# Recognition of an N-acetyltransferase domain by an antibody Fv

The target is an N-acetyltransferase domain-containing protein, and the sequence shown may be just one domain of it. The binder is an antibody Fv, made of the variable domains of a heavy chain (HC) and a light chain (LC).

Target sequence: MLDKSIPYKEVWMKRPLHLPVSKQSLPSGFSFQFYQIGDEKAWGEIESSVLEFEDQNEAAAYFQRTFAPYPEKLAQQMLFVVAPNGEKIATCTAWQKQIHAQNYPLFHWLAVKPEYQGLGVAKALVAHTLMLFQTLMKEEPTVYLHTQTWSHDAISLYEKYDFSLMSHNLNGTVNDDYPTVVQILNKLKT

Starting design: VH: QVQLVQSGAEVKKPGASVKVSCKGSGYRFRFYDMHWVRQAPGQRLEWIGEIDPYLKLARYNQKFKGRVTLTVDISASTAYMELSSLRSEDTAVYYCARIAEYHNTMGIWGQGTLVTVSS VL: DVVMTQSPLSLPVTPGEPASISCRSSQSVLNSYGKNLLNWYLQKPGQSPQLLIYGASNRASGVPDRFSGSGSGTDFTLKISRVEAEDVGVYYCMQSLEVPHTFGQGTKVEIK

The predicted pose of the binder on its target:
């Protein structure tokens, strides 16, 4: 859930890919499922439910531009959590970007529908996605994520899974927001 | 209404740099890649590069080999193209172009910025 | 770099008659799941380019149905079923599969 009451500041985090991941099971009756054709609707519903998009049309357009070109990657790398009623209620993607010769493993688009938060679903999804990186991209040294201060609850979760703040953007330039990010996050930990 | 508005025409001497701005409005700036394309007088369109404004990752046409830098300012909804070590053959109209709702497809174009490089 | 070659480079037309423009790429622009990353643009006199066709055959929003695209792999065609006065300008094909993205030389369509 986005907390829009605080300043919006950009956050980059990184984690050693090879560090062991604490196991975390889904609640009873919940299951993991990889992307299947047609799941772009569920993805848009989940991401819109946490206010990342203004509506499902915006989410659908983003999916079509960004993910739909790579159906084989989605089938192996985009995870969903399915509730006992068959509803897809959470997602996270073990993504990557290749810029020239450099590959960047990217922990991407974690979201849990609000009515299913607080059940340990997010923890299980983070753990499972990190293990997926370890299987699919084992030669890569680091997993990255980009987020922002409105997602500070998620940032706390990422820190528990050995992500740490970066002072620079992924391209190596200084993140001018970093000092302010540290100040904001320290205040929120009280 | 989606709109891209570019900075005004520039006249430069050889060896100088130019920085062209492209301000987007009517859409969520961070969700759409921005491309840069130029057109020298009477010549075909030439792709310069693209930037993902969310990740701030750019890809470049190697023809420009370190002379071009693409950046964004998300809070200002503005993309920038900087071209250094200008030569007379860099005289062209420079366009920004946002992707359409389709992958790798330039759909919305700025009005163009004439850059003239002369002694 | 993928070389895009258009034919003809100049196309004088009479209003109401059909027009056809060919585009050939030096290598296939078909991606790994069967989509041709080939676009057509029109640059009217004094204007920025505008998207006409994406994915070889799909009309962009607001483009009249007299425009159609076809082809696959390396050979592509843009057709105008009935040329109108506002259709004058330079038409470009462009591939977006490989970096750098590349344009054809352009085809100047003008009224005779």
């Amino acid at each position: 859930m986005l907390d829009k009451s605080i300043p919006y500041k950009e956050v980059w985090m990184k984690r050693p890919l090879h560090l062991p991941v604490s196991k975390q099971s889904l609640p009873s009756g919940f299951s993991f499922q990889f992307y299947q054709i047609g799941d772009e609707k569920a993805w848009g519903e989940i991401e819109s439910s946490v206010l990342e998009f203004e509506d499902q049309n915006e989410a659908a357009a983003y999916f079509q531009r960004t993910f739909a070109p790579y159906p084989e990657k989605l089938a192996q790398q985009m995870l969903f959590v399915v509730a006992p009623n068959g509803e897809k209620i959470a997602t996270c993607t073990a993504w990557q970007k290749q810029i020239h010769a450099q590959n960047y493993p990217l922990f991407h688009w974690l979201a849990v529908k609000p009515e299913y938060q607080g059940l340990g679903v997010a923890k299980a999804l983070v753990a499972h996605t990190l293990m997926l990186f370890q299987t699919l991209m084992k030669e890569e040294p680091t997993v990255y994520l980009h987020t922002q201060t409105w997602s500070h609850d998620a940032i706390s979760l990422y820190e528990k899974y050995d992500f740490s703040l970066m002072s620079h953007n992924l391209n190596g330039t200084v993140n001018d927001d970093y000092p302010t990010v540290v100040q904001i996050l320290n205040k929120l930990k009280t | 209404q989606v709109q891209l508005v570019q900075s005004g025409a520039e006249v430069k001497k050889p060896g100088a740099s130019v920085k062209v701005s492209c301000k987007g409005s009517g859409y969520r700036f961070r969700f759409y890649d921005m491309h840069w394309v130029r057109q020298a007088p009477g010549q075909r369109l030439e792709w310069i590069g693209e930037i993902d404004p969310y990740l701030k990752l750019a890809r470049y046409n190697q023809k420009f080999k370190g002379r071009v830098t693409l950046t964004v300012d998300i809070s200002a909804s503005t993309a920038y193209m900087e071209l250094s070590s200008l030569r007379s053959e860099d005289t062209a109209v420079y366009y920004c172009a946002r992707i359409a709702e389709y992958h790798n497809t330039m759909g919305i174009w700025g009005q163009g910025t004439l850059v003239t490089v002369s002694s | 770099d993928v070389v895009m070659t258009q034919s003809p480079l100049s196309l004088p037309v009479t209003p109401g008659e059909p027009a056809s423009i060919s585009c050939r790429s030096s290598q296939s622009v078909l991606n790994s799941y069967g989509k041709n990353l080939l676009n057509w643009y029109l640059q009217k006199p004094g204007q920025s380019p505008q998207l006409l066709i994406y994915g070889a055959s799909n009309r962009a929003s607001g483009v009249p149905d007299r425009f159609s695209g076809s082809g696959s792999g390396t050979d592509f065609t843009l057709k105008i079923s009935r040329v109108e006065a506002e259709d004058v300008g330079v038409y470009y094909c462009m591939q977006s599969l490989e970096v750098p993205h590349t344009f054809g030389q352009g085809t100047k369509v003008e009224i005779k």

The site spans helices carrying E58, A61, Y62 and R65, strands carrying E10, W12, K97, I99 and H146, and loop residues such as F53, P69, W109 and L170. It thus mixes aromatic and aliphatic surface with charges of both signs.

Binder residues are marked HC or LC, and unmarked residues belong to the target. Numbering is sequential along each chain and follows no antibody scheme. All structures and outcomes are computed rather than measured, so even a plausible effect on binding remains a prediction. Each variant is made from the running best, initially the starting design, and compared with it.

## 1. HC Y to R at position 32

Changing Y to R at HC position 32, in CDR-H1, has a negative predicted effect. The tyrosine lies against R65 and hydrogen bonds to it. Arginine still touches R65, but loses the hydrogen bond and brings like charges together. CDR-H3 contacts also shift, and HC E101 loses its salt bridge to R65. Repulsion probably adds to the cost of removing the tyrosine. The starting design remains the running best.

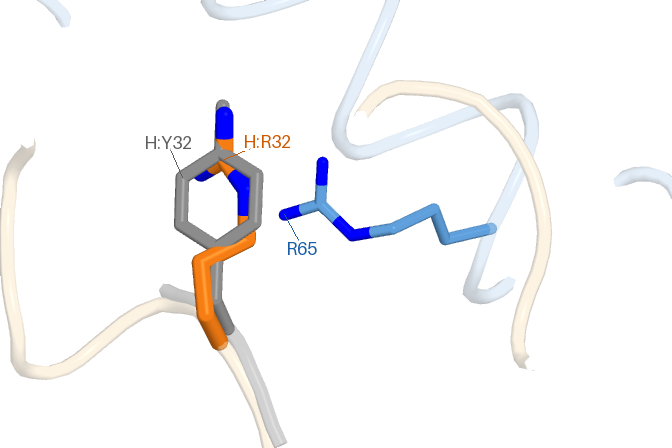
HC Y to R at position 32, with the old side chain in gray, the new one in orange and target R65 in blue. The close-ups each come from a single predicted structure, whose polar contacts are dashed; the text counts only contacts that most of the models share.

## 2. HC A to K at position 100

The variant with A to K at HC position 100, in CDR-H3, scores far below the running best and is dropped. The alanine only grazes R65. With lysine, the complex cannot be modelled reliably, so there are no new contacts to interpret. A long, positive side chain may be hard to accommodate within the loop or near R65, but this is conjecture.

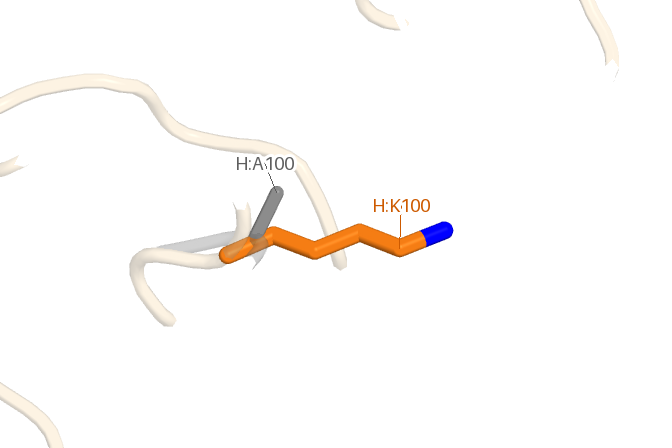
HC A to K at position 100, with no target residue near enough to be drawn.

## 3. HC Y to M at position 54

For Y to M at HC position 54, in CDR-H2, the predicted effect is positive, and this variant becomes the running best. Tyrosine makes marginal contact with H108 and H146, and methionine makes similarly light contact with Y62 and H146. These contacts do not explain the gain, although a flexible side chain might settle among the target's rings more easily than another ring does.

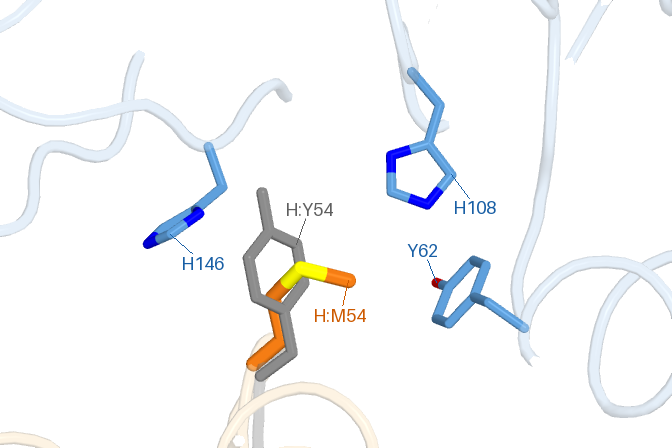
HC Y to M at position 54, with target Y62, H108 and H146.

## 4. HC L to G at position 57

Mutating L to G at HC position 57, in CDR-H2, puts the design below the running best. Leucine rests against K97, I99 and L170, whereas glycine scarcely reaches K97 and I99. A new contact between HC L55 and H108 does not compensate. The likely cost is lost hydrophobic packing, perhaps together with a looser loop. Leucine is retained.

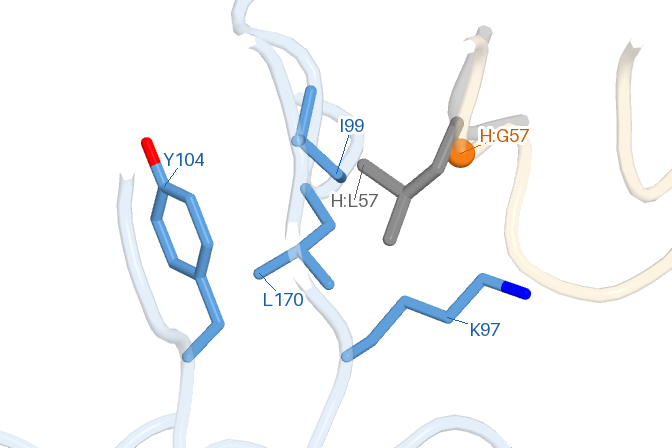
HC L to G at position 57, with target K97, I99, Y104 and L170.

## 5. HC D to A at position 52

With D to A at HC position 52, in CDR-H2, the design scores about level with the running best, which stays unchanged. Aspartate forms a salt bridge with K97, while alanine has no persistent target contact. Meanwhile, CDR-H3 gives up contact with P69 and gains it with A61. The salt bridge may be worth little once the cost of shedding water is paid, or the loop's shift may offset its loss.

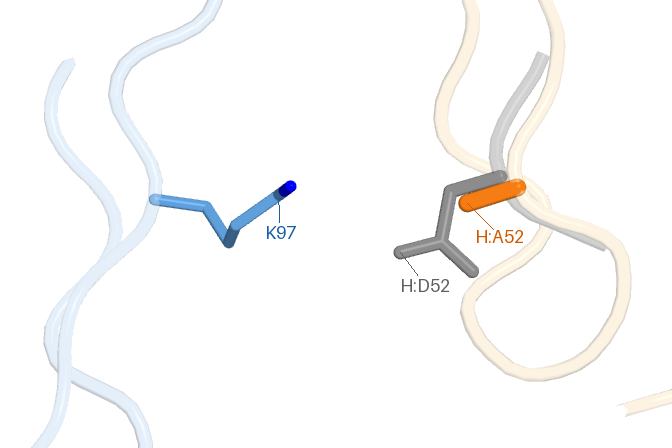
HC D to A at position 52, with target K97.

## 6. HC R to T at position 28

The predicted effect of R to T at HC position 28, in CDR-H1, is positive, and the mutation is carried forward. Arginine lies along E58 and forms a salt bridge with it. Threonine engages the same residue through a hydrogen bond. A short hydroxyl side chain may satisfy this partner at a lower cost in mobility and hydration than a long, charged one.

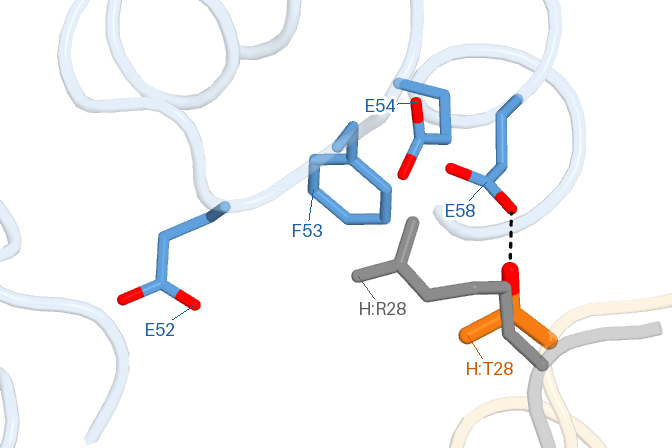
HC R to T at position 28, with target E52, F53, E54 and E58.

## 7. HC E to D at position 101

Shortening E to D at HC position 101, in CDR-H3, has an essentially neutral predicted effect. The glutamate's salt bridge to R65 gives way to a hydrogen bond from the aspartate's backbone, and HC H103 loses its contacts with R65, P69 and Y70. This particular arrangement of the loop therefore seems dispensable. The running best keeps glutamate.

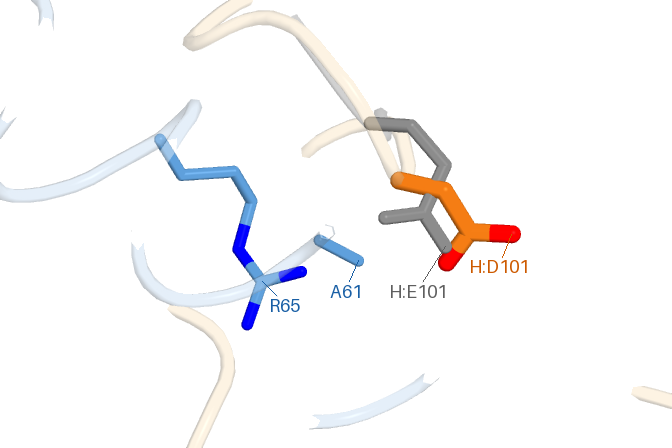
HC E to D at position 101, with target A61 and R65.

## 8. HC R to H at position 59

The variant carrying R to H at HC position 59, in CDR-H2, scores about the same as the running best and is not adopted. Arginine only brushes Q98. Histidine hydrogen bonds to the backbone of Q98 and leans on I99. The added contacts bring no clear benefit, possibly because they replace comparable interactions with water.

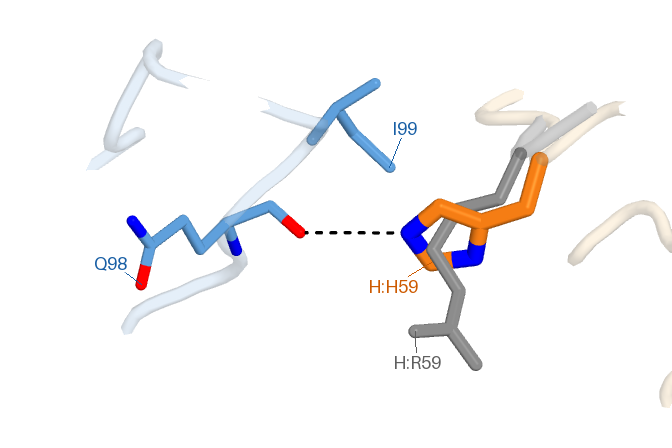
HC R to H at position 59, with target Q98 and I99.

## 9. HC F to N at position 31

For F to N at HC position 31, in CDR-H1, the predicted effect is negative. Phenylalanine nestles against F53, E58, Y62 and W109, a largely aromatic patch. Asparagine keeps the contact with Y62 and the hydrogen bond from its own backbone to R65, and adds a hydrogen bond to E58, but no longer packs against F53 or W109. A small amide apparently cannot stand in for the ring's broad nonpolar surface. Phenylalanine stays.

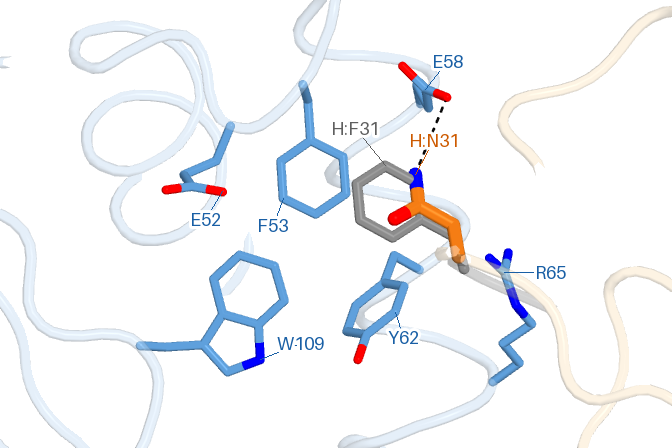
HC F to N at position 31, with target F53, E58, Y62, R65 and W109.

## 10. HC Y to D at position 32

Changing Y to D at HC position 32 gives a variant that scores below the running best and is set aside. Aspartate stays against R65 and replaces the tyrosine's hydrogen bond with a salt bridge. However, HC E101 loses its own salt bridge to R65, and HC F31 loses both its backbone hydrogen bond to R65 and its packing on E58. New contacts elsewhere with H146, N171 and E10 do not make up the difference. Since either charge is unfavorable here, the neutral ring may be what best positions R65 for its neighbors.

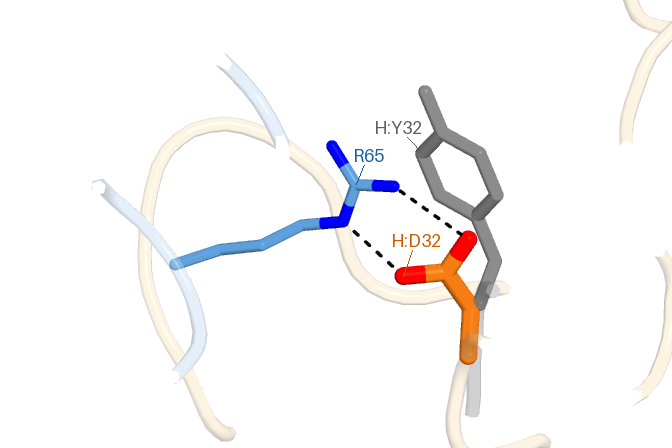
HC Y to D at position 32, with target R65.

## 11. HC R to Y at position 59

No clear change is predicted for R to Y at HC position 59. In place of arginine's glancing contact with Q98, tyrosine hydrogen bonds to that residue's backbone and lies against Q98 and I99. As with histidine, closer contact brings no advantage, which suggests a tolerant position. Arginine remains in the running best.

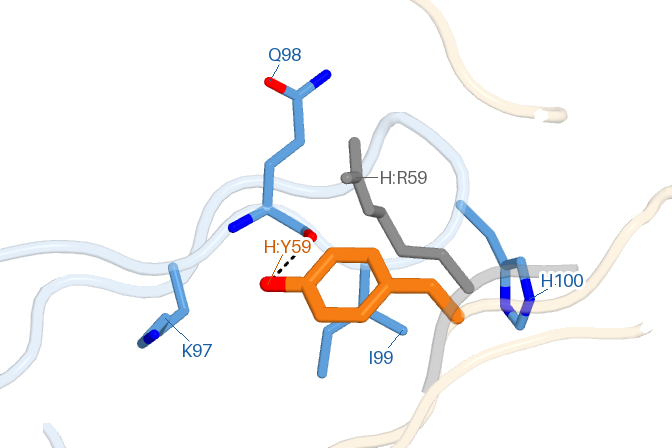
HC R to Y at position 59, with target K97, Q98, I99 and H100.

## 12. HC I to T at position 99

With I to T at HC position 99, in CDR-H3, the variant scores above the running best and replaces it. Isoleucine presses against R65, while threonine hardly touches it. HC E101 trades its salt bridge with R65 for a backbone hydrogen bond, HC Y102 meets A61, and HC H103 releases R65 and P69. Similar shifts accompany variants 1 and 5 without a gain, so they are unlikely to be the whole explanation. A smaller, more polar neighbor may simply suit the charged R65.

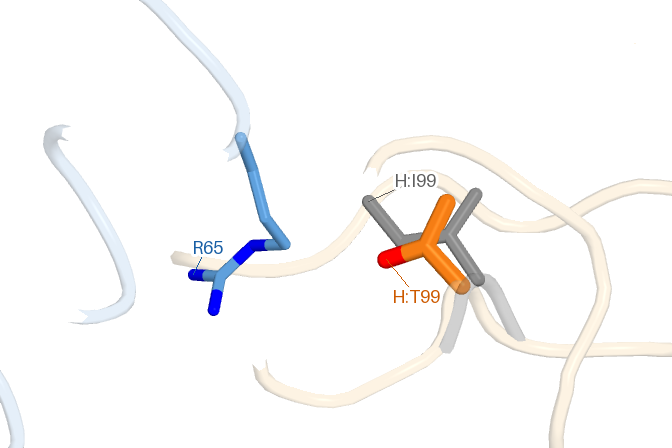
HC I to T at position 99, with target R65.

## 13. HC M to V at position 54

Mutating M to V at HC position 54 has a negative predicted effect, so methionine is kept. In the running best, the methionine's backbone hydrogen bonds to H146. Valine packs against H146 but lacks that bond, perhaps because branching close to the backbone constrains the loop. The preference for methionine over both tyrosine and valine points to a flexible, unbranched side chain.

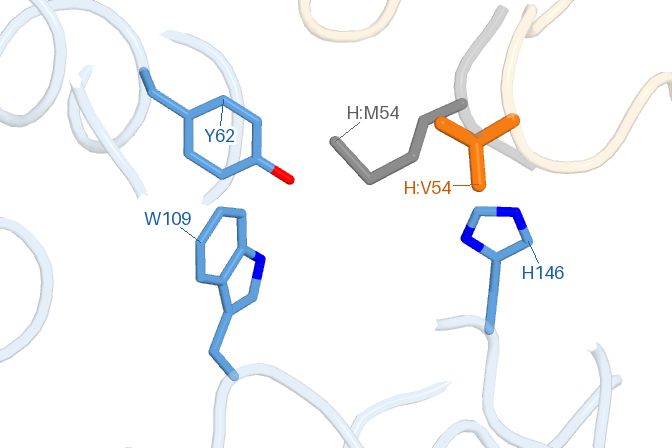
HC M to V at position 54, with target Y62, W109 and H146.

## 14. HC R to K at position 30

The predicted effect of R to K at HC position 30, in CDR-H1, is roughly neutral. Arginine skims Y8 and E52. Lysine hydrogen bonds to Y8, and HC M54 gains contact with Y62. The exchange preserves the charge at a lightly engaged position, which may be why it matters little. It is not carried forward.

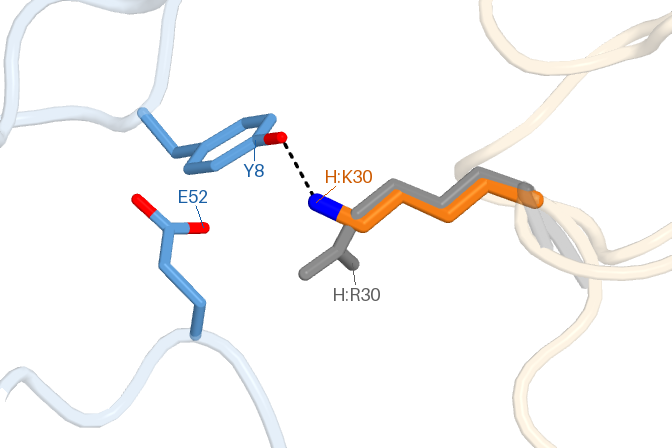
HC R to K at position 30, with target Y8 and E52.

## 15. HC L to H at position 55

A variant with L to H at HC position 55, in CDR-H2, scores on a par with the running best. Leucine contacts W12, K97 and H146, whereas histidine contacts W12 and L106. Nearby, HC D52, HC M54 and HC K56 gain packing on K97, Y62 and N169, respectively. Contact seems to be redistributed while W12 stays covered. Leucine is retained.

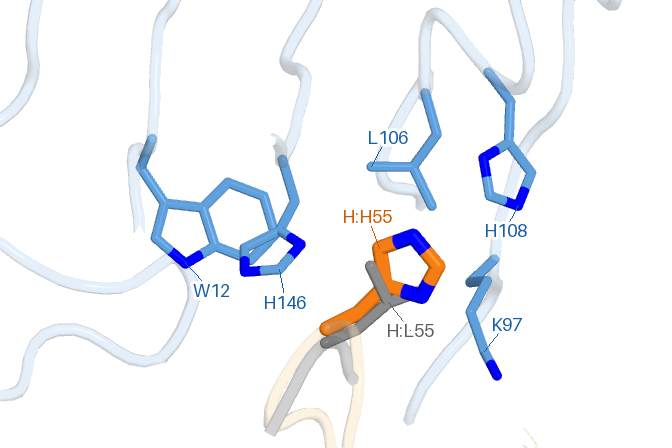
HC L to H at position 55, with target W12, K97, L106, H108 and H146.

## 16. HC Y to M at position 102

Changing Y to M at HC position 102, in CDR-H3, leaves the prediction about where it was. Both side chains rest on A61. Methionine also reaches Q64, while LC Y33 loses contact with P69. Either a ring or a flexible nonpolar chain appears able to cover this part of the helix, and the running best keeps tyrosine.

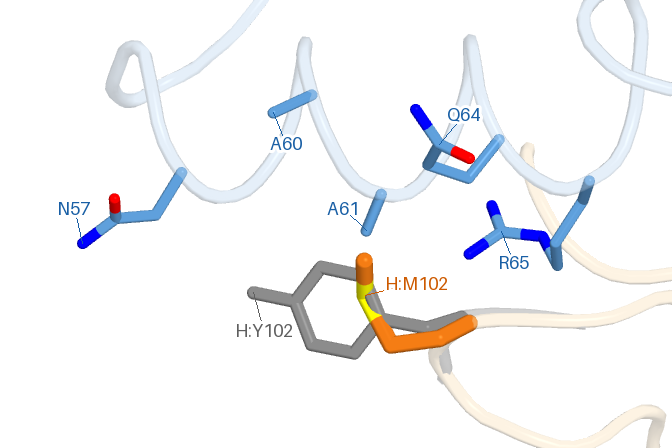
HC Y to M at position 102, with target N57, A60, A61, Q64 and R65.

## The final design and what the target asks of a binder

The overall best is variant 12, which scores far above the starting design. It combines three HC mutations: Y to M at position 54, R to T at position 28 and I to T at position 99. Its interface is modelled with confidence.

Final design: VH: QVQLVQSGAEVKKPGASVKVSCKGSGYTFRFYDMHWVRQAPGQRLEWIGEIDPMLKLARYNQKFKGRVTLTVDISASTAYMELSSLRSEDTAVYYCARTAEYHNTMGIWGQGTLVTVSS VL: DVVMTQSPLSLPVTPGEPASISCRSSQSVLNSYGKNLLNWYLQKPGQSPQLLIYGASNRASGVPDRFSGSGSGTDFTLKISRVEAEDVGVYYCMQSLEVPHTFGQGTKVEIK

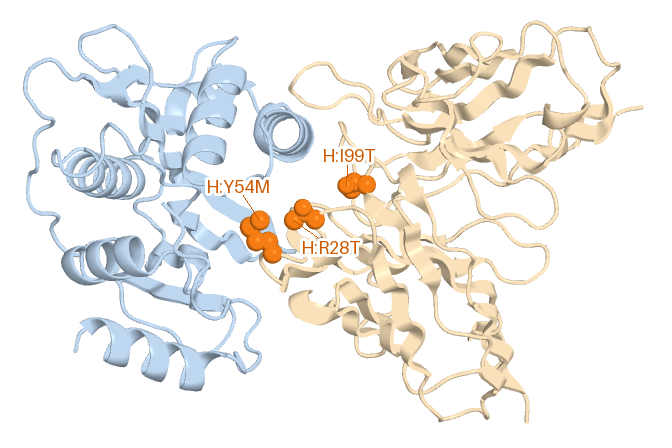
The whole final complex, with the target in pale blue, the binder in pale orange and side chains that differ from the start as orange spheres.

The predictions favor an interface carried mainly by the heavy chain. In CDR-H1, they favor an aromatic ring at HC position 31 against F53, Y62 and W109, tyrosine at HC position 32 beside R65, and a short hydrogen-bonding side chain at HC position 28 for E58. In CDR-H2, they favor a flexible, unbranched residue at HC position 54 and a hydrophobic one at HC position 57 against K97, I99 and L170. In CDR-H3, the preference is for small residues near R65, with threonine at HC position 99 and alanine at HC position 100.

HC positions 30, 52, 55, 59, 101 and 102 tolerate the substitutions tried. The salt bridge from HC K56 to E10 and the packing of LC Y33 along P69 to E72 belong to the modelled interface, but no mutation tests them directly.

The predictions argue against shrinking the hydrophobic side chains at HC positions 31 and 57, placing either charge at HC position 32, using valine or tyrosine at HC position 54 and, above all, putting lysine at HC position 100. On this surface, they appear to favor side chains of suitable size and shape over additional salt bridges or hydrogen bonds.